Designing a nanobody against a DUF4145 protein

The surface this nanobody covered on the DUF4145 domain-containing protein of Brevundimonas vesicularis was mostly helical, with short loops along one side. Hydrophobic side chains lay between an aspartate at one edge and a cluster of glutamate and arginines at the other.

The target sequence was: MQLTALSKEGYSVPNGKWTLAEFWPAASAPRVPEFLPQTVERSFVQGETNLGLHDHDEAAATMFRRALDLALKDRFPDLKGDLNKKIIKLAQDHVIPQSLADWAHEVRVIGNDGAHDLEGCTHEDAVAARDFVDAVLRYLFSLPGMIEARRLAD

The starting nanobody, 125 residues long, was: EVQLVESGGGLVEAGGSLRLSCVASGLTLAYHNNAWFRQVPGQEREFVSHIDAFRGTRYYADSVKGRFTISRDNAKNAMYLQMNELKPDDTAVYYCAAGPYFVDPPGLESGYDFWGQGTQVTVSS

The predicted pose of the binder on its target:
């Protein structure tokens, strides 16, 4: 039913393209993004589990980063480099919006070259990682999966 | 700078075949939805074929189903349109296009950000 809201943004969006903000349900977003590869989903769930445990913020952030790394390897197997480089290249290749790549730079455990330590990871850092990874996974998997499911059910 | 360059157009007799090529620079075609459109002067662009970045699903306009095949060669960063059983009604300028990873139903022009300059296909009766 809401697939009409997921259709071409050209009805009302200035650049004619969809953005994650336009498709994000305000109060009913699924806790785990849909249409993920099984390995990506498991790592994201492990991140959520650790985020709910006292003093497990570094483990949570690690699992969210791993989920994103697995996701990019699954969808873009020829893309080389660490996580940060991959995000930059995807934006340069016009696969993701520059605003999403800019967001990555503001998330310490993601944008810090992707290879640097998680020492001193706070709960805020882990939540920021979760929120960013959630958004990227929805953009790369959930949104396309819902659109394709609509097409197959036509 | 993104560039899409079509080639392979030309004059062919009805019933014949042509293979169009589209080579990209400045973006990786495999990471994007790709499409072919065509246009007869004075008419709107018409959707021909689409290959989805997400799962590689192929879509065709009804007028070309069974005759045309879209494909992609990732090593060459190229896509192709194999056109068989050509008809005079297939005469047009053919454009390749690439668009966002997620997109509206195939065939909407606004779903593609990058376009080639076109290659002429002329099918004689």

At the start, the binder's first binding loop, CDR1, placed T28, Y31 and H32 against target F76 and D93 to V95. CDR2 reached target P144, E148 and R151, while Y101 and F102 in CDR3 covered a hydrophobic patch formed by target Y139, L140, L143 and P144.

A script chose the mutations, making each variant from the current lead, the best design up to that point. All structures and binding changes were computed predictions, with nothing measured in the lab.

Variant T28N+Y59F+D104S+S110L was predicted to bind much more loosely than the starting design. Binder T28 had hydrogen bonded to target D93 and binder Y59 had rested on target R151, while the other two positions only grazed the surface. The variant could not be placed reliably, so its contacts offered no explanation.

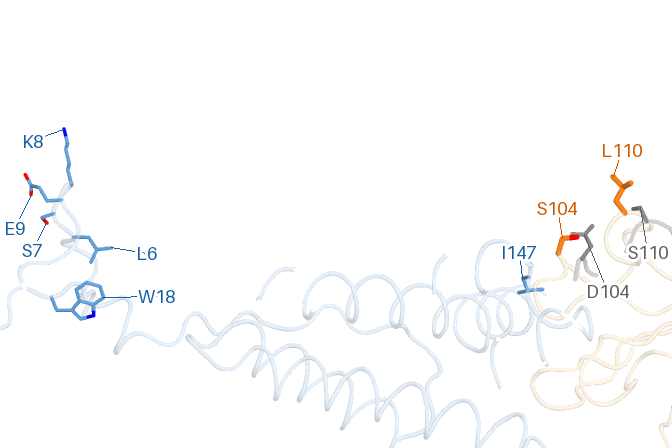
D104S and S110L near target K8, W18 and I147, with old side chains in gray, new ones in orange and target residues in blue. These views use one predicted model apiece and draw its polar contacts as dashes; the text goes by what most predictions agree on, which may be fewer bonds.

For binding to the target, R58T+Y101I+F102L+D113L was predicted to be beneficial, and it became the current lead. Binder I101 gave up the tyrosine's hydrogen bonds to target R75 and L140 but sat against target Y139, L140 and P144. Binder L102 kept the phenylalanine's partners and added target P144 and I147. Binder positions 58 and 113 made no lasting contact, which suggested that the gain came from smaller aliphatic side chains fitting the patch better than rings.

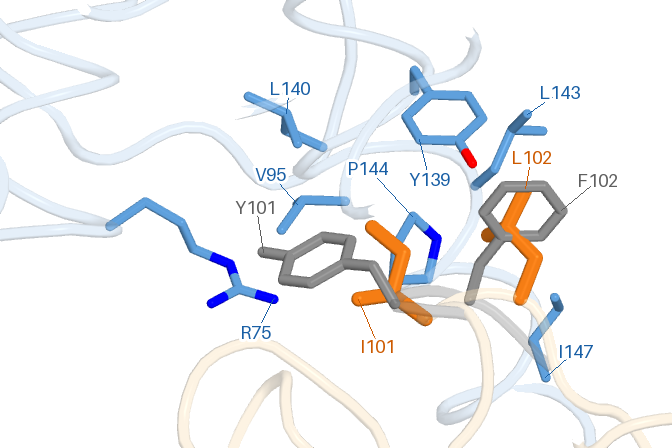
Y101I and F102L with target Y139, L140, L143, P144 and I147.

Following G26N+Y31L+V103T+P106R, the binder was expected to bind much more weakly. Binder L31 no longer reached target L90, as the tyrosine had in the current lead, and binder T103 lost the backbone hydrogen bond to target R151. Binder R106 paired with target D154, but the current lead's salt bridges from D104 to target R150 and R151 disappeared. An added arginine may have disturbed this already positive corner.

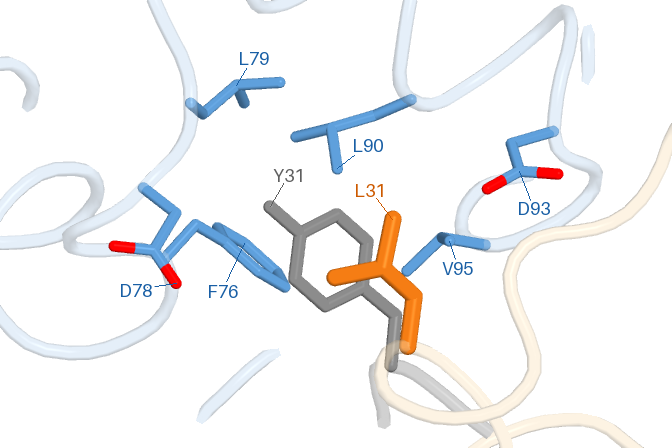
Y31L with target F76, L90, D93 and V95.

The predicted effect of D52P+F54S+Y59H+D104E on affinity was strongly detrimental. Proline removed the salt bridge from binder position 52 to target R151, and serine removed the ring that had covered target F141, P144 and G145. Binder E104 kept its negative charge yet lost steady contact, so both hydrophobic and charged interactions suffered.

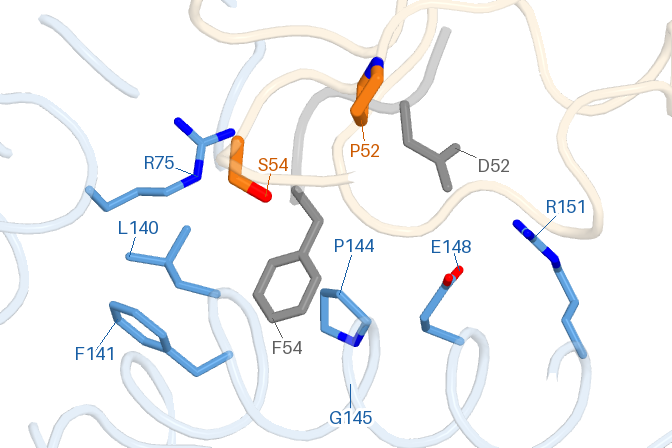
F54S and D52P with target R75, F141, P144, E148 and R151.

Variant T28R+A53P+F54I+L102I was modelled as a far looser binder than the current lead. It altered a hydrogen-bonding partner of target D93 and both binder F54 and L102, which had flanked target P144. No dependable complex emerged, so the damage could not be traced to any one mutation.

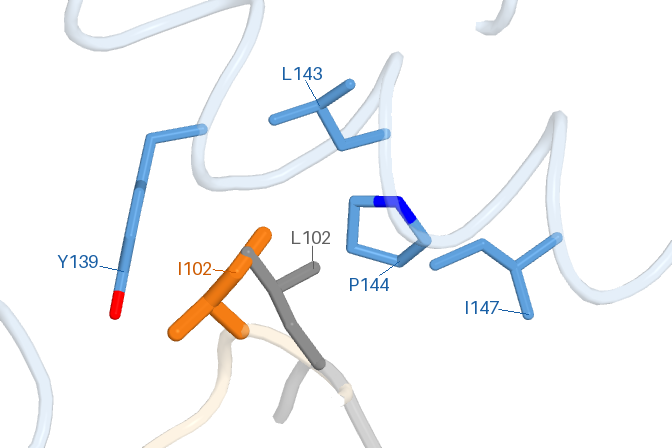
L102I with target Y139, L143, P144 and I147.

For predicted binding, L27R+Y31D+Y59D was highly detrimental. Binder R27 gained a salt bridge to target D93, but binder T28 lost its hydrogen bonds to that residue. Binder D31 let go of target L90 and V95, and binder D59 left target R151 despite their opposite charges. A carboxylate was probably a poor match for the hydrophobic surroundings of binder position 31.

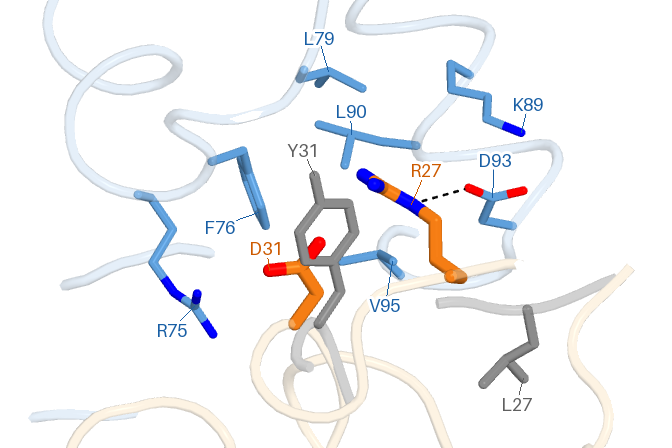
Y31D and L27R with target F76, L90, D93 and V95.

With P100S+P106I, the binder was predicted to bind more strongly, and this variant became the current lead. Binder I106 lay against target R151 as the proline had, and binder position 100 still had no stable contact. Elsewhere, binder H32 gained a hydrogen bond to target D93. Removing the prolines may have let CDR3 settle differently, though the local contacts did not explain the gain.

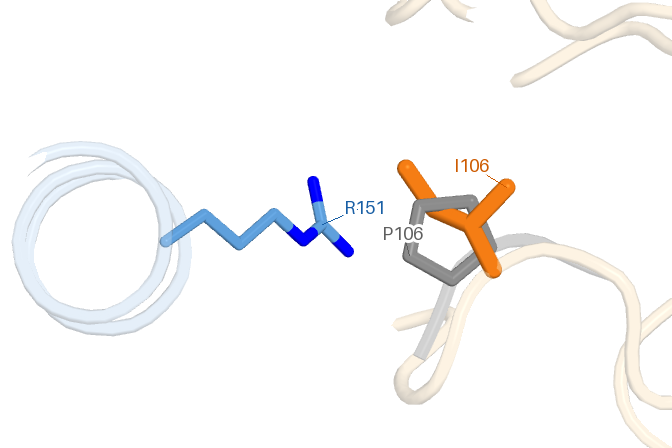
P106I with target R151.

The expected effect of T28S+Y31I+A53L on affinity was severely detrimental. Binder S28 retained a hydroxyl but lost the hydrogen bonds to target D93, binder I31 fell short of target L90, and binder L53 found no partner. The unchanged binder H32 also lost contacts along target D93 to V95, suggesting that the CDR1 residues depended on each other for position.

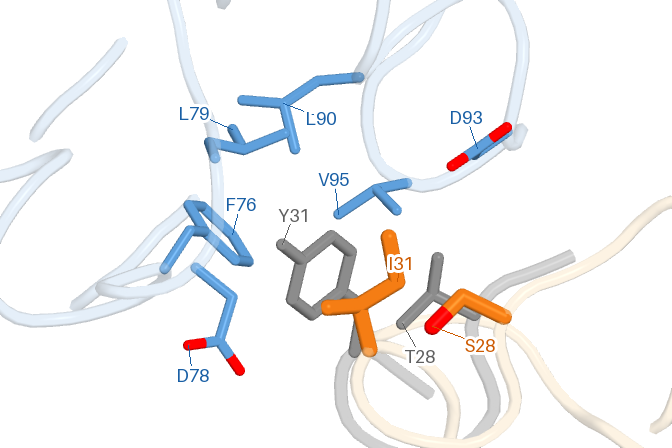
Y31I and T28S with target F76, L90, D93 and V95.

Variant Y31F+D104E+F114H was computed to bind far more loosely than the current lead. Binder H114 only brushed target H94, where the phenylalanine had packed, and binder H32 lost a hydrogen bond to target D93. Yet binder F31 added target L79 and D93 to its neighbors, and binder E104 kept the salt bridges. The contacts only partly explained so large a drop.

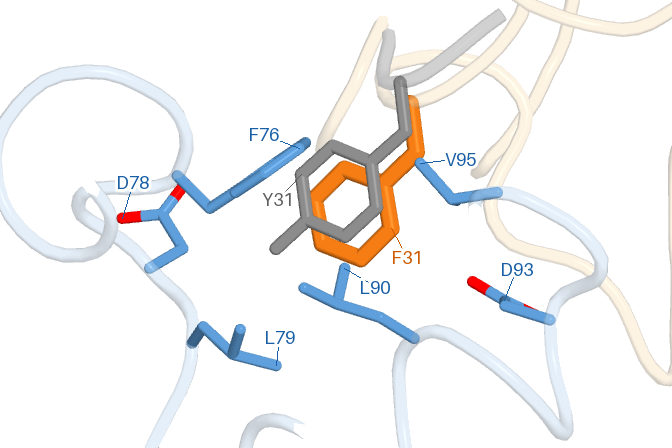
Y31F with target F76, L79, L90, D93 and V95.

For binding to the target, Y59S+I101V was predicted to be roughly neutral, and the current lead stayed. Binder S59 no longer touched target R151, and the shorter binder V101 kept only target P144, while CDR1 contacts rearranged. Either the lost packing mattered little or the rearrangement made up for it.

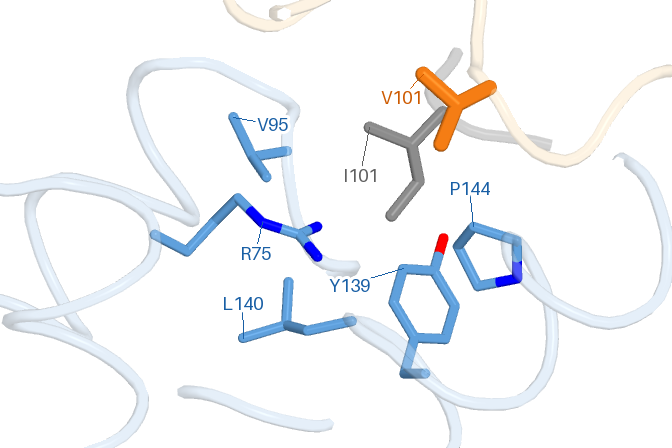
I101V with target Y139, L140 and P144.

After A53F+T57R+L102S+D104E, the binder was expected to bind more weakly. Binder F53 gained packing against target R75 and F76, and binder R57 formed a salt bridge with target E148. However, binder S102 touched only L143 of the target's hydrophobic patch, and binder E104 lost the salt bridges to target R150 and R151. These CDR3 losses seemingly outweighed the CDR2 gains.

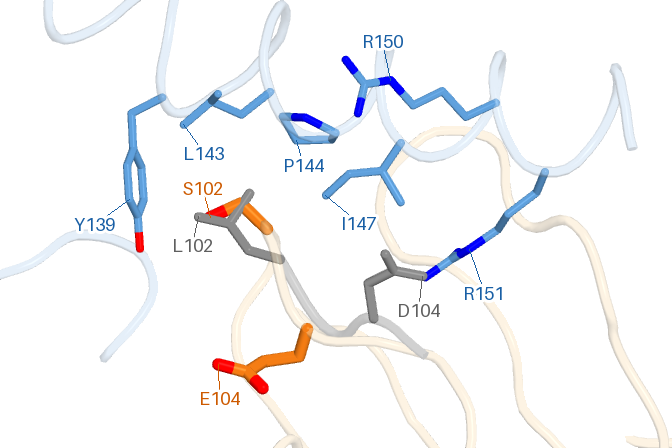
L102S and D104E with target L143, I147, R150 and R151.

The modelled effect of H32V+I101P on affinity was strongly detrimental. Binder H32 had hydrogen bonded to target D93, which a valine side chain cannot do, and proline would constrain the backbone where binder I101 had met the hydrophobic patch. Either could have mattered, but there was no trustworthy placement to inspect.

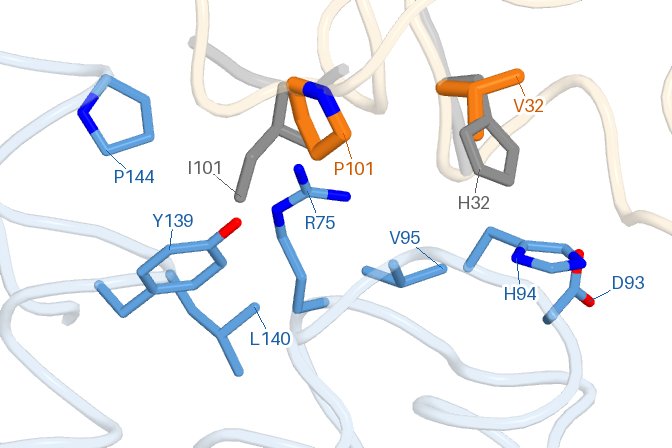
I101P and H32V, laid onto the earlier design's pose, with target D93, H94, V95, Y139 and L140.

Variant L27Q+Y59F+L102N was predicted to be a much looser binder than the current lead. Binder N102 hydrogen bonded to the backbone of target Y139 but lost target I147, and put a polar amide on a greasy surface. Binder F59 still rested on target R151. Near the new Q27, binder T28 and H32 lost hydrogen bonds to target D93, so either CDR1 or CDR3 could have been responsible.

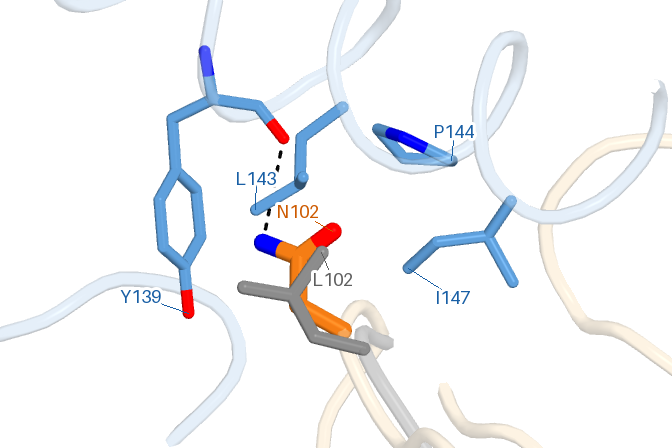
L102N with target Y139, L143, P144 and I147.

For predicted binding, D52K+R55D+V103L was beneficial, making it the current lead. Binder D52 had paired with target R151 but sat close to the like charge of target E148. Lysine formed a salt bridge with that glutamate, taking over from binder R55, whose replacement made no steady contact. Binder L103 kept the backbone hydrogen bond to target R151. Turning repulsion into attraction was a plausible source of the gain, though no variant isolated it.

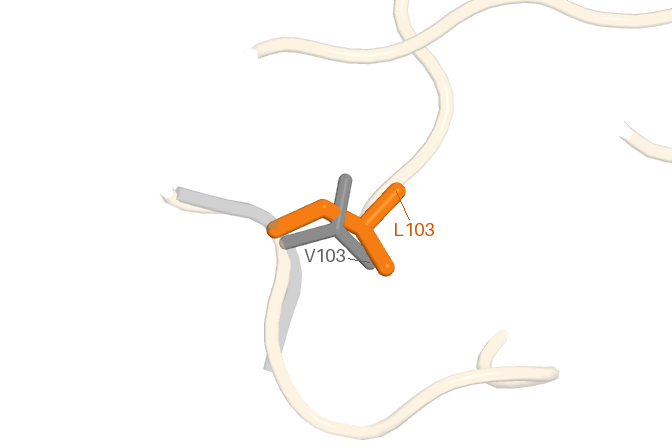
V103L, with no target residue close enough to be drawn.

Following I101W+L102Y, the binder was predicted to bind far more weakly. Binder W101 reached target V95 but left target Y139, and binder Y102 lost target I147. The salt bridge from binder K52 to target E148 and the hydrogen bond from binder L103 to target R151 also vanished, as though the bulky rings had shifted the surrounding interface.

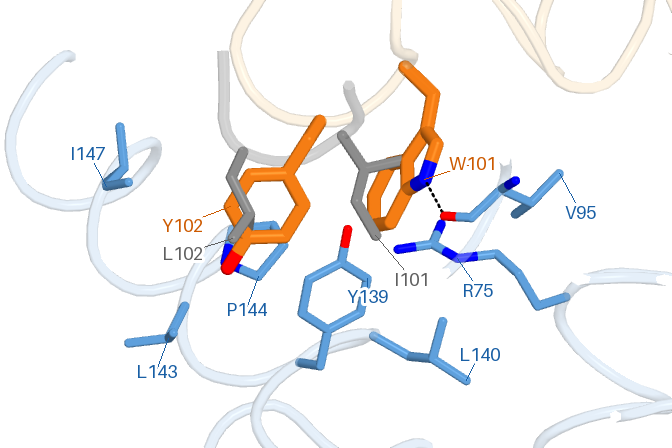
I101W and L102Y with target V95, Y139, L140, L143, P144 and I147.

The computed effect of I101S+D104R+P105N+L113Q on affinity was heavily detrimental. Serine removed a hydrophobic side chain from the patch, and arginine reversed the charge that had paired with target R150 and R151. Both were reasonable suspects, but the binder's position was too uncertain to tell.

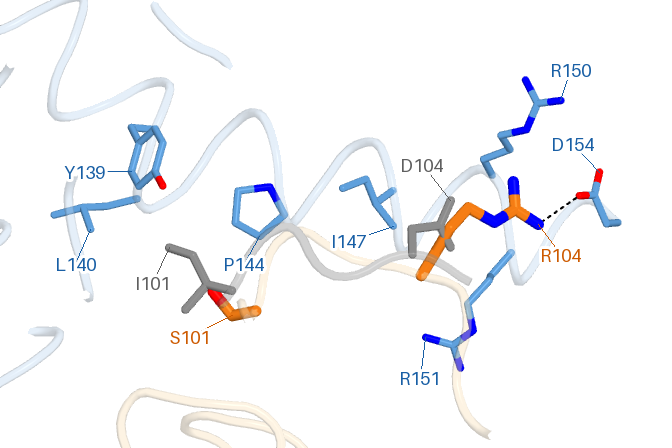
D104R and I101S with target Y139, L140, P144, R150 and R151.

Variant Y31G+I101T+L102Y was expected to bind much more loosely than the current lead. Glycine deleted the ring that had lain against target F76 and V95, while the other mutations brought hydroxyls to positions facing the hydrophobic patch. No reliable binding mode was found to show which mattered.

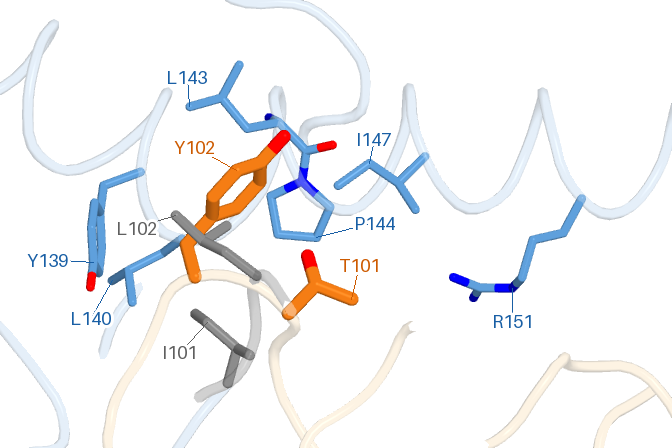
L102Y and I101T with target Y139, L140, L143, P144 and I147.

For binding to the target, G26A+T28A+Y31R+F114V was predicted to be very detrimental. It removed the binder's hydroxyl beside target D93 and the aromatic rings that had met target F76, H94 and V95. The resulting complex was too uncertain for new contacts to be read.

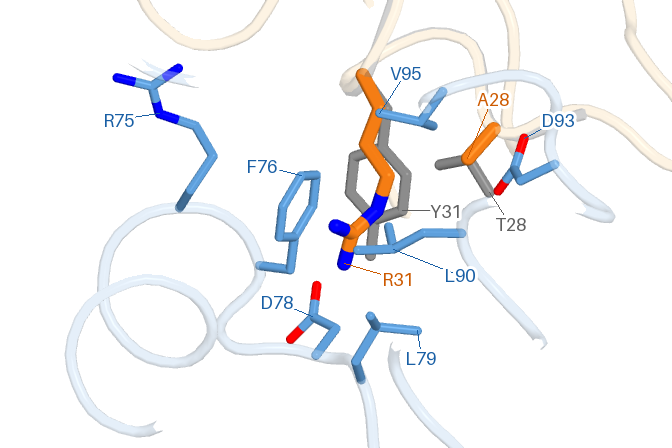
Y31R and T28A, laid onto the earlier design's pose, with target F76, L90, D93 and V95.

The best design overall carried D52K+R55D+R58T+P100S+Y101I+F102L+V103L+P106I+D113L. It was predicted to bind far better than the start, with a confidently modelled interface.

Its sequence was: EVQLVESGGGLVEAGGSLRLSCVASGLTLAYHNNAWFRQVPGQEREFVSHIKAFDGTTYYADSVKGRFTISRDNAKNAMYLQMNELKPDDTAVYYCAAGSILLDPIGLESGYLFWGQGTQVTVSS

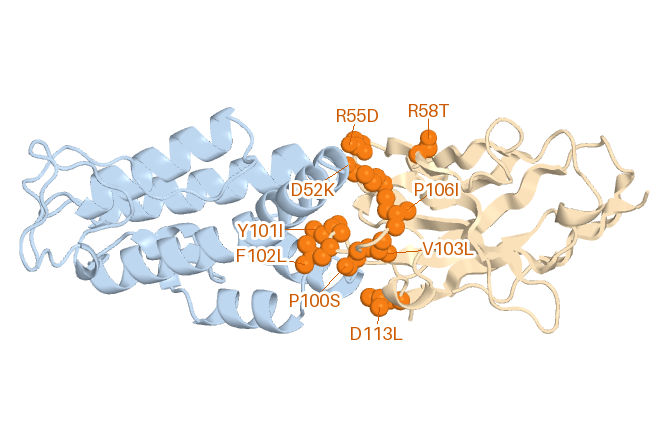
The final complex, with the target in pale blue, the binder in pale orange and side chains that differ from the start as orange spheres.

Because mutations always came in groups, the lessons for single positions remained inferences. Over target Y139, L140, L143, P144 and I147, the predictions favored medium-sized aliphatic side chains: isoleucine at binder position 101, with valine apparently tolerated, and leucine at 102. Around target F76 and D93 to V95, they favored keeping binder T28 and H32 for hydrogen bonds and binder Y31 and F114 for aromatic packing, with binder F54 against target R75 and F76.

At the charged edge, the predictions favored a lysine at binder position 52 facing target E148 and an aspartate at binder position 104 facing target R150 and R151, with the backbone of binder L103 and the side chain of I106 also meeting target R151. They disfavored variants with polar or bulky residues on the hydrophobic patch, with a replacement for binder D104, or with changes, even conservative ones, to the CDR1 residues holding the region around target D93.